Client: How does a small protein grip a site that combines a strand's backbone hydrogen-bonding groups with a helical surface of greasy and charged side chains? That is the problem posed by AAEL008649-PA, from Diptera.

The target sequence is: MCFEYIHDVEFAADLNVIWNETLPTLETLKAEGILKHIGVSTYPMNVLKAVLSGAPGRFDTVLCYCRNTLIDDLLKEYLPFFKTNNVAVVCASGHGMGLLTNAEPQPWHPAHYQTKQICREAAEYCKLHGVELGKLAMYHFIQLVGPSTFLCGMQSKALVNINLEAFFDGLTPKELDVLNYLSKCTHTSSSL

The starting minibinder is: MYEGENFRVYQLDDGRIAIYVPRDPDADLDDPLRVLIIDKSDGEFSPEEVEEIARFVADFLKGR

The two are predicted to dock like this:
């Protein structure tokens, strides 16, 4: 076991439990060689920053999910903070848990109705032009400078190939044109 | 573990696949140029799936 992440920290009643109870326990395992790295993961970026600020030098990494996508780019604003604190960034969920592909997301997806509608319209535009929205989302996801690692889920070999093309080869001119159009028409930052 | 001139593919202890692009052929994997981790949406990759994905990646990069 190389990594251990403290999850769901936004549900803690008091961050002192994390700093004074959970973290020391993980640090003992790290000192014993059972763990190499200690991390923290939560969706609200301000909570993530608060946890790190209360324990300077004690976290090795953060896992940030769904905050670096075609429709949410808040992670970029926090990268200077992570760099200053010597915390490695793992960036996850560039497809927004299925929102940003040509396939329909599961009906139970937690996103707001308006967000689902924007993503549906983007997928329809991509289909019309013979483009896979998921490839555009992957390309956008991996363009961010600062993260040490990009984490993505893949359901099929076809999706693996598409994502590998984005990761290693980038986009075709047609794909770039579609991406640029979508960025101008559908980009919304609800956190601003 | 699969290795090419400019990439390495591993299966992690938890069954996920990691693709590393090292900074140079002798670079430590602790400081890669780029890392992509592939996580199966519904579970873990079987050993057969890992080999198939790694071969697919190797073949993909061979033509690049």
């Amino acid at each position: 076991m190389c990594f251990e992440y403290i999850h769901d920290v936004e549900f803690a009643a008091d961050l002192n439990v994390i700093w004074n109870e959970t973290l020391p326990t993980l640090e003992t395992l790290k000192a014993e060689g059972i763990l190499k790295h200690i991390g923290v993961s939560t969706y609200p970026m301000n909570v993530l920053k608060a946890v790190l600020s209360g324990a300077p030098g004690r976290f090795d990494t953060v896992l940030c999910y769904c905050r670096n996508t075609l429709i949410d780019d808040l992670l970029k604003e926090y990268l200077p903070f992570f760099k200053t604190n010597n915390v490695a960034v793992v960036c996850a969920s560039g497809h927004g848990m299925g929102l940003l592909t040509n396939a329909e997301p599961q009906p139970w997806h937690p996103a707001h109705y308006q967000t689902k509608q924007i993503c549906r319209e983007a997928a329809e535009y991509c289909k019309l032009h013979g483009v896979e929205l998921g490839k555009l989302a992957m390309y956008h996801f991996i363009q961010l400078v600062g993260p040490s690692t990009f984490l993505c889920g893949m359901q099929s070999k076809a999706l693996v190939n598409i994502n590998l093309e984005a990761f290693f080869d980038g986009l075709t001119p047609k794909e770039l044109d579609v991406l640029n159009y979508l960025s101008k028409c559908t980009h919304t930052s609800s956190s601003l | 573990m699969y290795e090419g001139e400019n990439f390495r593919v591993y299966q992690l202890d938890d069954g996920r696949i990691a693709i590393y692009v090292p900074r140079d052929p002798d670079a430590d994997l602790d400081d890669p140029l780029r890392v992509l981790i592939i996580d199966k949406s519904d579970g873990e990759f079987s050993p057969e799936e890992v080999e198939e994905i790694a071969r697919f990646v190797a073949d993909f990069l061979k033509g690049r």

Consultant: The binder pairs its fourth strand with target residues F150 to M154 and lays its helix along K157 to D169. All structures and binding effects here are computed, and none is measured. Residues numbered up to 64 are the binder's unless I say otherwise, and higher ones are the target's. Each trial is compared with the baseline, the best design so far.

Client: How does D39T with F56L stack up against the starting baseline?

Consultant: Roughly level, by prediction, so neither is kept. On the fourth strand, T39 retains the backbone pairing and adds a hydrogen bond to the target's C152 backbone. In the helix, the smaller L56 still meets L164 but loses V160 and N161. Gain and loss may cancel.

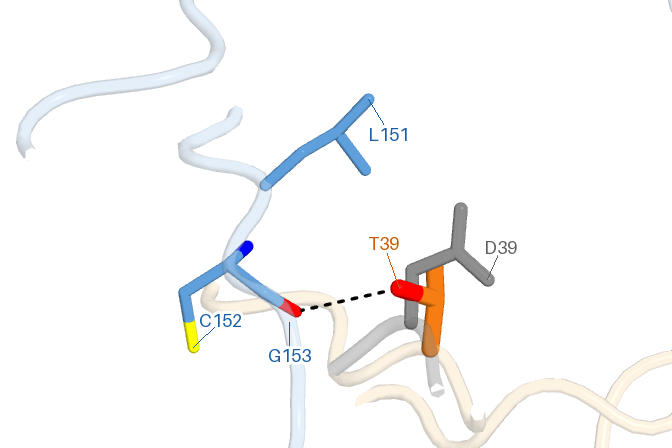
D39T is shown by target L151, C152 and G153, with the old side chain gray, the new one orange and target residues blue. Dashes in these pictures mark polar contacts in a single prediction; the discussion ignores those that don't recur across predictions.

Client: Are I37V, D39S and F60Y together harmful or helpful?

Consultant: Neither, the predictions suggest, and the baseline stands. The shorter V37 keeps target L151 but loses T149, while S39 adds a hydrogen bond to the C152 backbone. In the helix, Y60 keeps F168 and trades L164 and E165 for a hydrogen bond to D169.

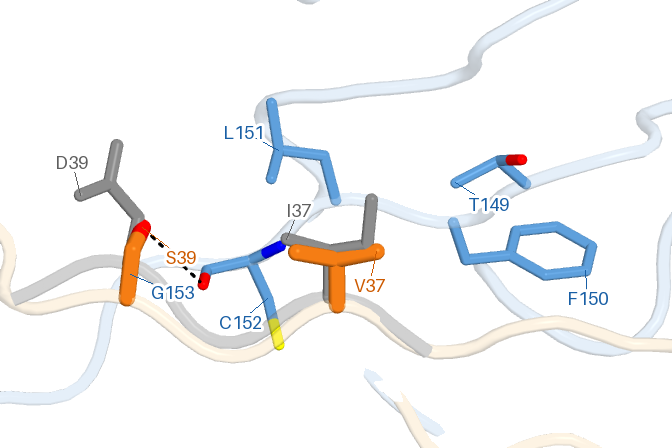
I37V and D39S appear beside target residues T149 to G153.

Client: Is the D39L, I53V variant a weaker or stronger partner?

Consultant: Apparently neither, as modelled, so it is set aside. The binder repositions, and L39 rests against target S156 instead of pairing with C152 and M154. Helix residue 53, which grazed V160, now meets K157. The contacts don't explain why the lost pairing costs so little.

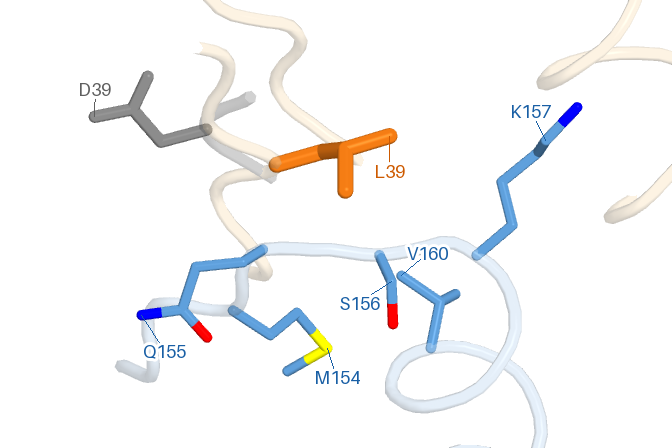
D39L is shown near target M154 to K157 and V160, with the old binder overlaid on the new pose.

Client: Where do R16K, V35T and V57I leave the design?

Consultant: About even in predicted binding, so the baseline stays. On the third strand, K16 loses a marginal contact with target L151. T35, branched like valine, preserves the T149 contact and the pairing with F150. In the helix, I57 reaches F168 as well as L164.

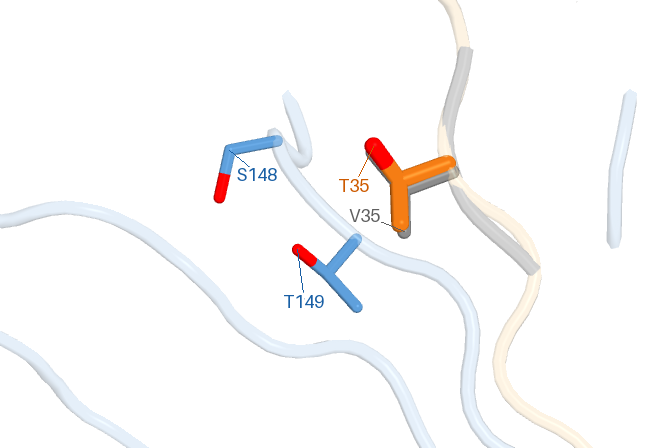
V35T appears beside target S148 and T149.

Client: Do L36P and F56P hurt or help?

Consultant: They hurt, by prediction, and are dropped. In the baseline, L36 nestles against target M138, F150 and F167, and F56 against V160, N161 and L164. The variant cannot be placed reliably. Proline lacks a backbone NH and may disrupt the strand, the helix or both.

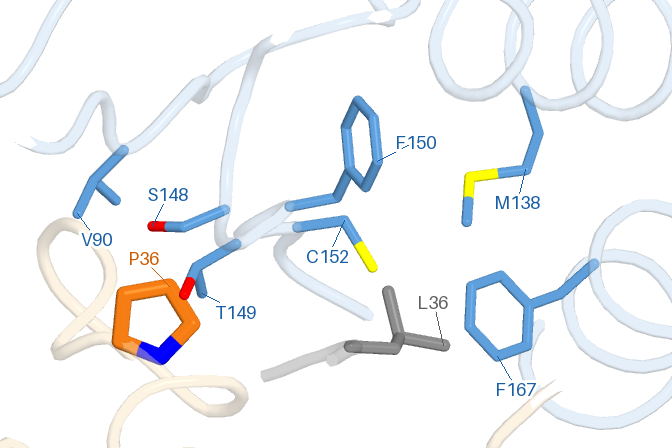
L36P is overlaid on the earlier design's pose, near target residues including M138, F150 and F167.

Client: Do L12F and K62E make a weaker or stronger partner?

Consultant: Stronger, the predictions indicate, and this becomes the baseline. Neither position 12, on the second strand, nor 62, in the helix, consistently touches the target before or after, so the effect is probably indirect. Elsewhere, I38 gains target V160 and K40 hydrogen-bonds to the Q155 backbone, while F56 loses V160 and V57 loses L164.

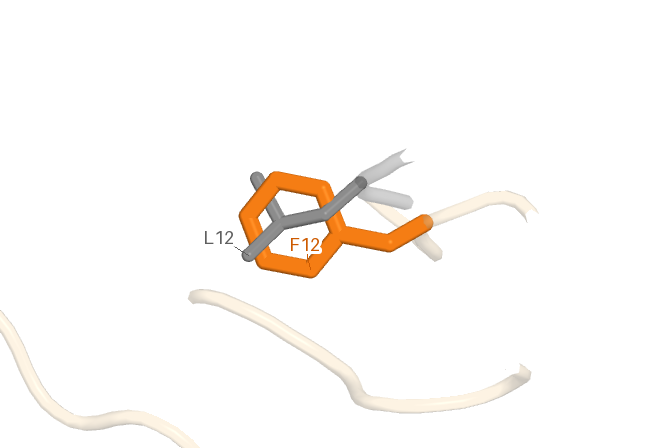
L12F is shown with no target residue near enough to draw.

Client: How does R34N with L36P compare with that baseline?

Consultant: It falls behind in computed binding and is dropped. On the fourth strand, R34 lay against target F167 and bonded to its backbone, whereas N34 only brushes S148 and T149. P36 exchanges M138, F150, M154 and F167 for L151. The binder moves and V35 unpairs from F150, consistent with proline disturbing the strand, though either replacement could contribute.

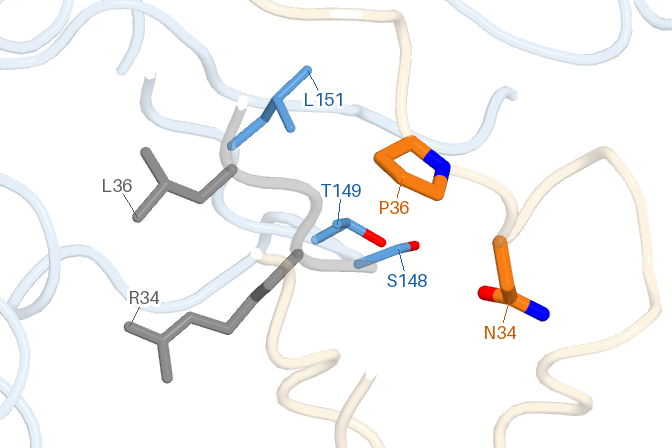
L36P and R34N appear by target S148, T149 and L151, with the old binder overlaid on the new pose.

Client: Is R34K with I38S harmful or helpful?

Consultant: Harmful, as modelled, so neither stays. K34 touches target F150 and F167 but lacks arginine's bond to the F167 backbone. Further along the strand, I38 covered M154 and V160, while the small, polar S38 merely skims C152 and M154. The binder slides and L36 loses F150 and F167, so poorer hydrophobic burial is a plausible cause.

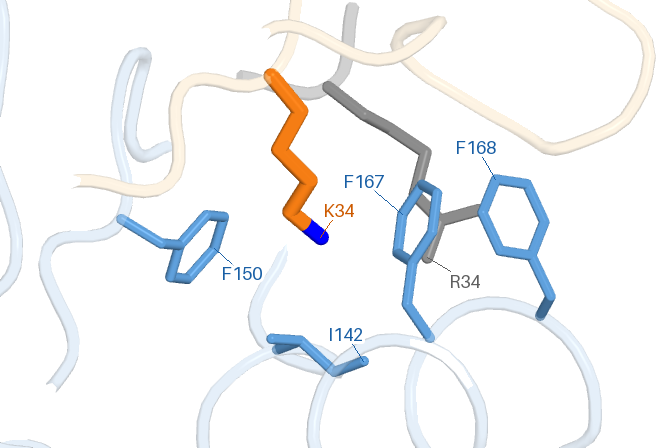
R34K is shown with target I142, F150, F167 and F168.

Client: Is the F45L variant a weaker or stronger partner?

Consultant: Weaker, by prediction, so F45 remains. In the baseline this loop residue leans on target S156 and V160, but leucine makes no lasting contact, and the hydrogen bonds from K40 and S41 to Q155 disappear. The ring probably supplies reach and steadies the loop.

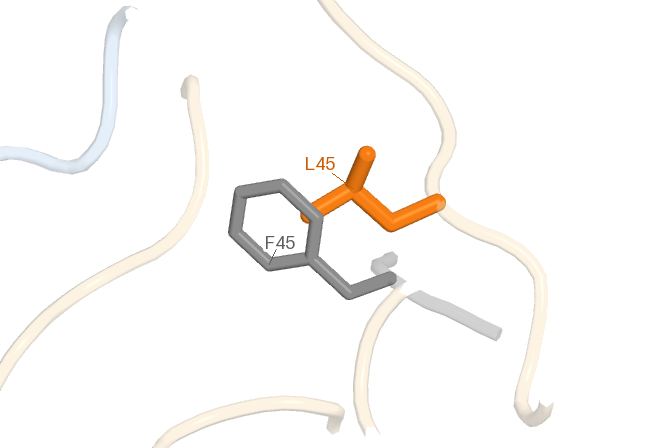
F45L is shown with the old binder overlaid on the new pose and no target residue within drawing range.

Client: How does E52D stack up?

Consultant: Ahead in predicted binding, and it is carried forward. In the current baseline, helix residue E52 only grazes target K157, while D52 sits against it and forms a salt bridge. I53 gives up its own K157 contact. The charge is unchanged, so the shorter side chain presumably positions it better.

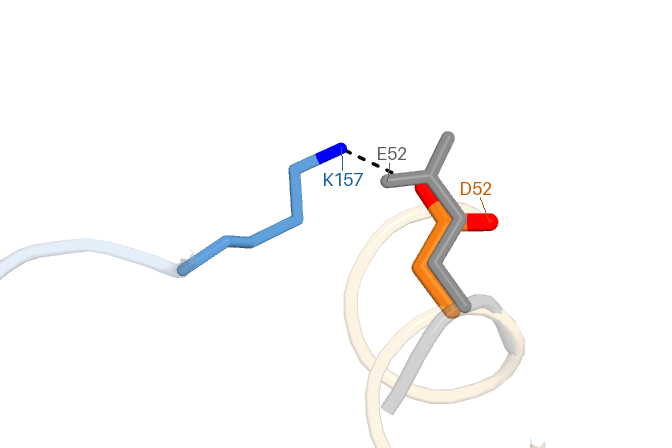
E52D appears beside target K157.

Client: Are R23I, S41G and L61I harmful or helpful?

Consultant: Helpful, the predictions suggest, and all join the baseline. Loop position 23 has no stable target contact either way, loop residue G41 loses serine's hydrogen bond to Q155, and helix residue I61 meets F168 as leucine did. These contacts neither explain the gain nor single out a replacement.

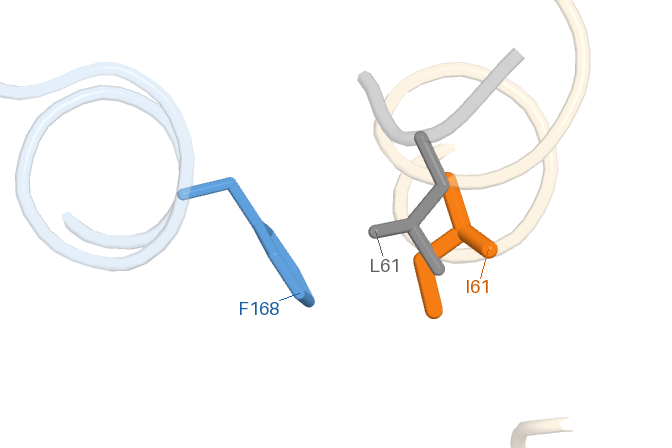
L61I is shown beside target F168.

Client: Do I53W and F56I give a weaker or stronger partner?

Consultant: Far weaker, as computed, and both are discarded. W53 touches target V160 as isoleucine did, but I56 loses N161 and finds no substitute. I19, L36 and I38 also lose hydrophobic contacts. Bulky tryptophan and branched isoleucine, a turn apart, may seat the helix poorly.

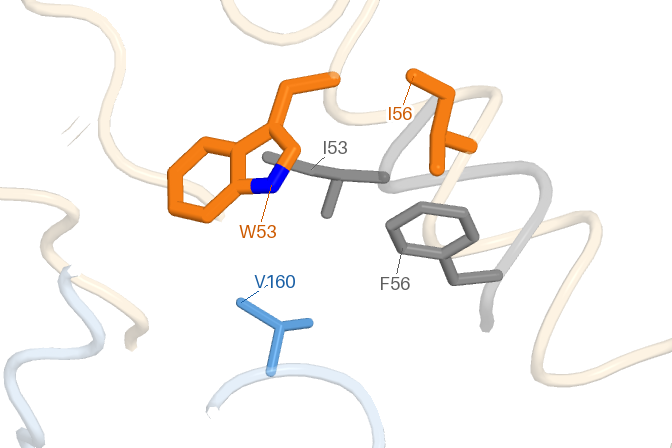
I53W and F56I appear with target V160, the old binder overlaid on the new pose.

Client: How does the reversal F12L compare with the baseline?

Consultant: Behind it, by prediction, so F12 stays. Neither side chain holds a target contact, yet with leucine, I19 loses target L164 and K40 loses its bond to Q155, while other contacts form. This trial isolates a benefit of phenylalanine, perhaps through the binder's internal packing.

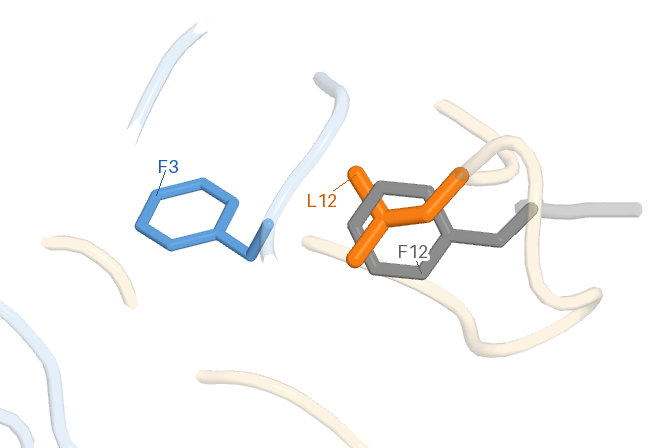
F12L is shown with the target's F3.

Client: Do F45Y and V57I hurt or help?

Consultant: They are predicted to hurt, leaving the baseline unchanged. F45 lay against target Q155, S156 and V160, whereas Y45 turns to M154 and hydrogen-bonds to its backbone. Residue 57 moves from F168 to V160 and L164. The hydroxyl may draw the ring from a better seat, but V57I could share the blame.

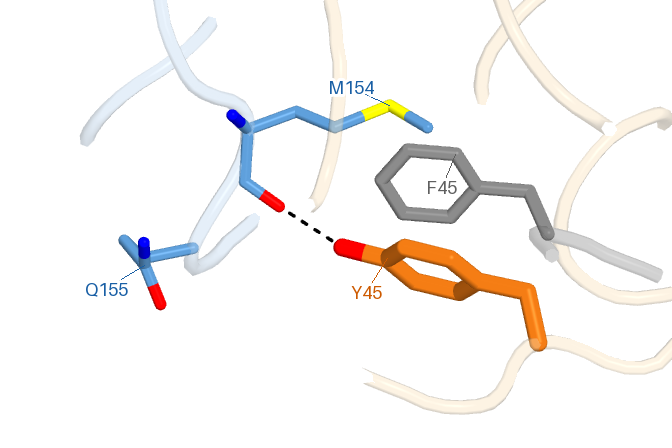
F45Y appears by target M154 and Q155, with the old binder overlaid on the new pose.

Client: Is the R34M, R64K variant a weaker or stronger partner?

Consultant: Much weaker, as modelled, and it is not kept. At the binder's tail, K64 preserves the salt bridge to target D169, and M34 keeps F167 while adding M138. However, the binder settles differently, with L33 pairing to F150 and L36 losing F150 and F167. The pair may favor a poorer strand alignment.

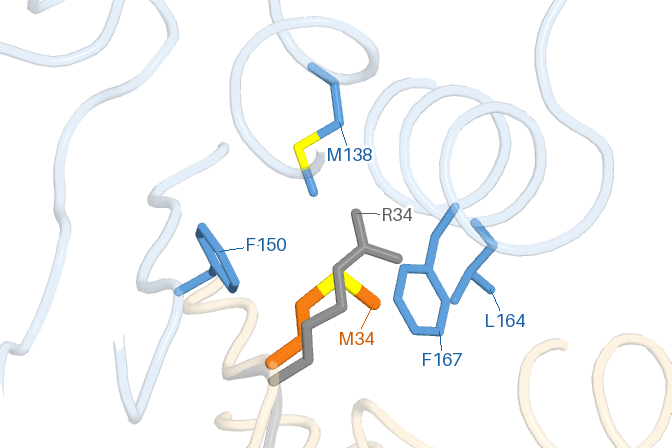
R34M is shown with target M138, F150, L164 and F167, the old binder overlaid on the new pose.

Client: How do F7W and Q11E stack up?

Consultant: Ahead in predicted binding, making a new baseline. Both sit on the second strand, without persistent target contact before or after. Elsewhere, R34 bonds to the target's I142 backbone, F56 gains V160 and V57 gains L164, while I19, I38 and K40 lose contacts. The benefit looks indirect and cannot be assigned to either replacement.

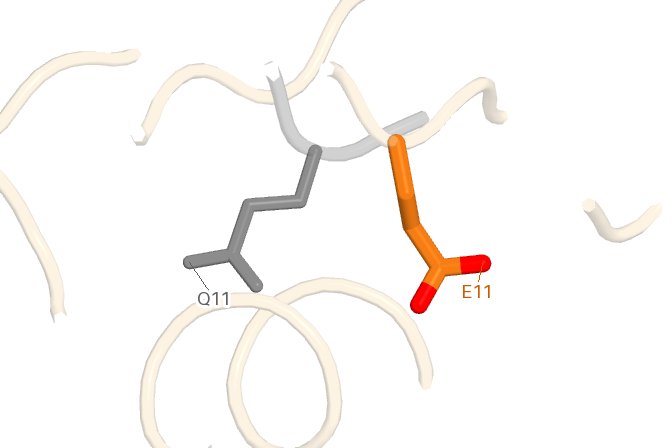
Q11E is shown with no target residue close enough to include.

Client: Which design is best overall?

Consultant: The one carrying F7W, Q11E, L12F, R23I, S41G, E52D, L61I and K62E. It is predicted to bind far better than the start, with a confidently modelled interface.

Its sequence is: MYEGENWRVYEFDDGRIAIYVPIDPDADLDDPLRVLIIDKGDGEFSPEEVEDIARFVADFIEGR

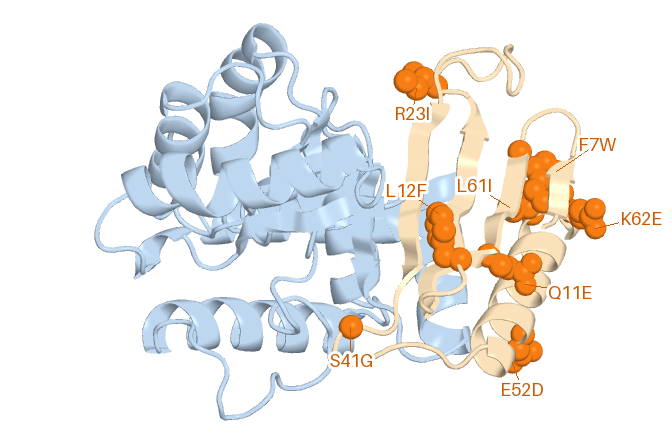
The final complex shows the target in pale blue and the binder in pale orange, with side chains that differ from the start as orange spheres.

Client: What does this target want from a binder?

Consultant: The predictions favor a strand whose backbone at 35, 37 and 39 pairs with target F150, C152 and M154, with some freedom in those side chains. Between them, hydrophobic L36 covers M138, F150 and F167, and I38 covers M154. Arginine seems preferred at 34, although it is never replaced alone.

On the helix, they favor hydrophobic residues at 53, 56, 57, 60 and 61 facing target V160, L164 and F168, flanked by aspartate at 52 for K157 and a positive residue at 64 for D169. Phenylalanine is favored over leucine at both 12 and 45, so positions beyond the main interface deserve attention.

The predictions argue against proline in the pairing strand or helix, a small polar residue at 38, I53W with F56I, and F45Y with V57I, though each of those warnings rests on combined replacements.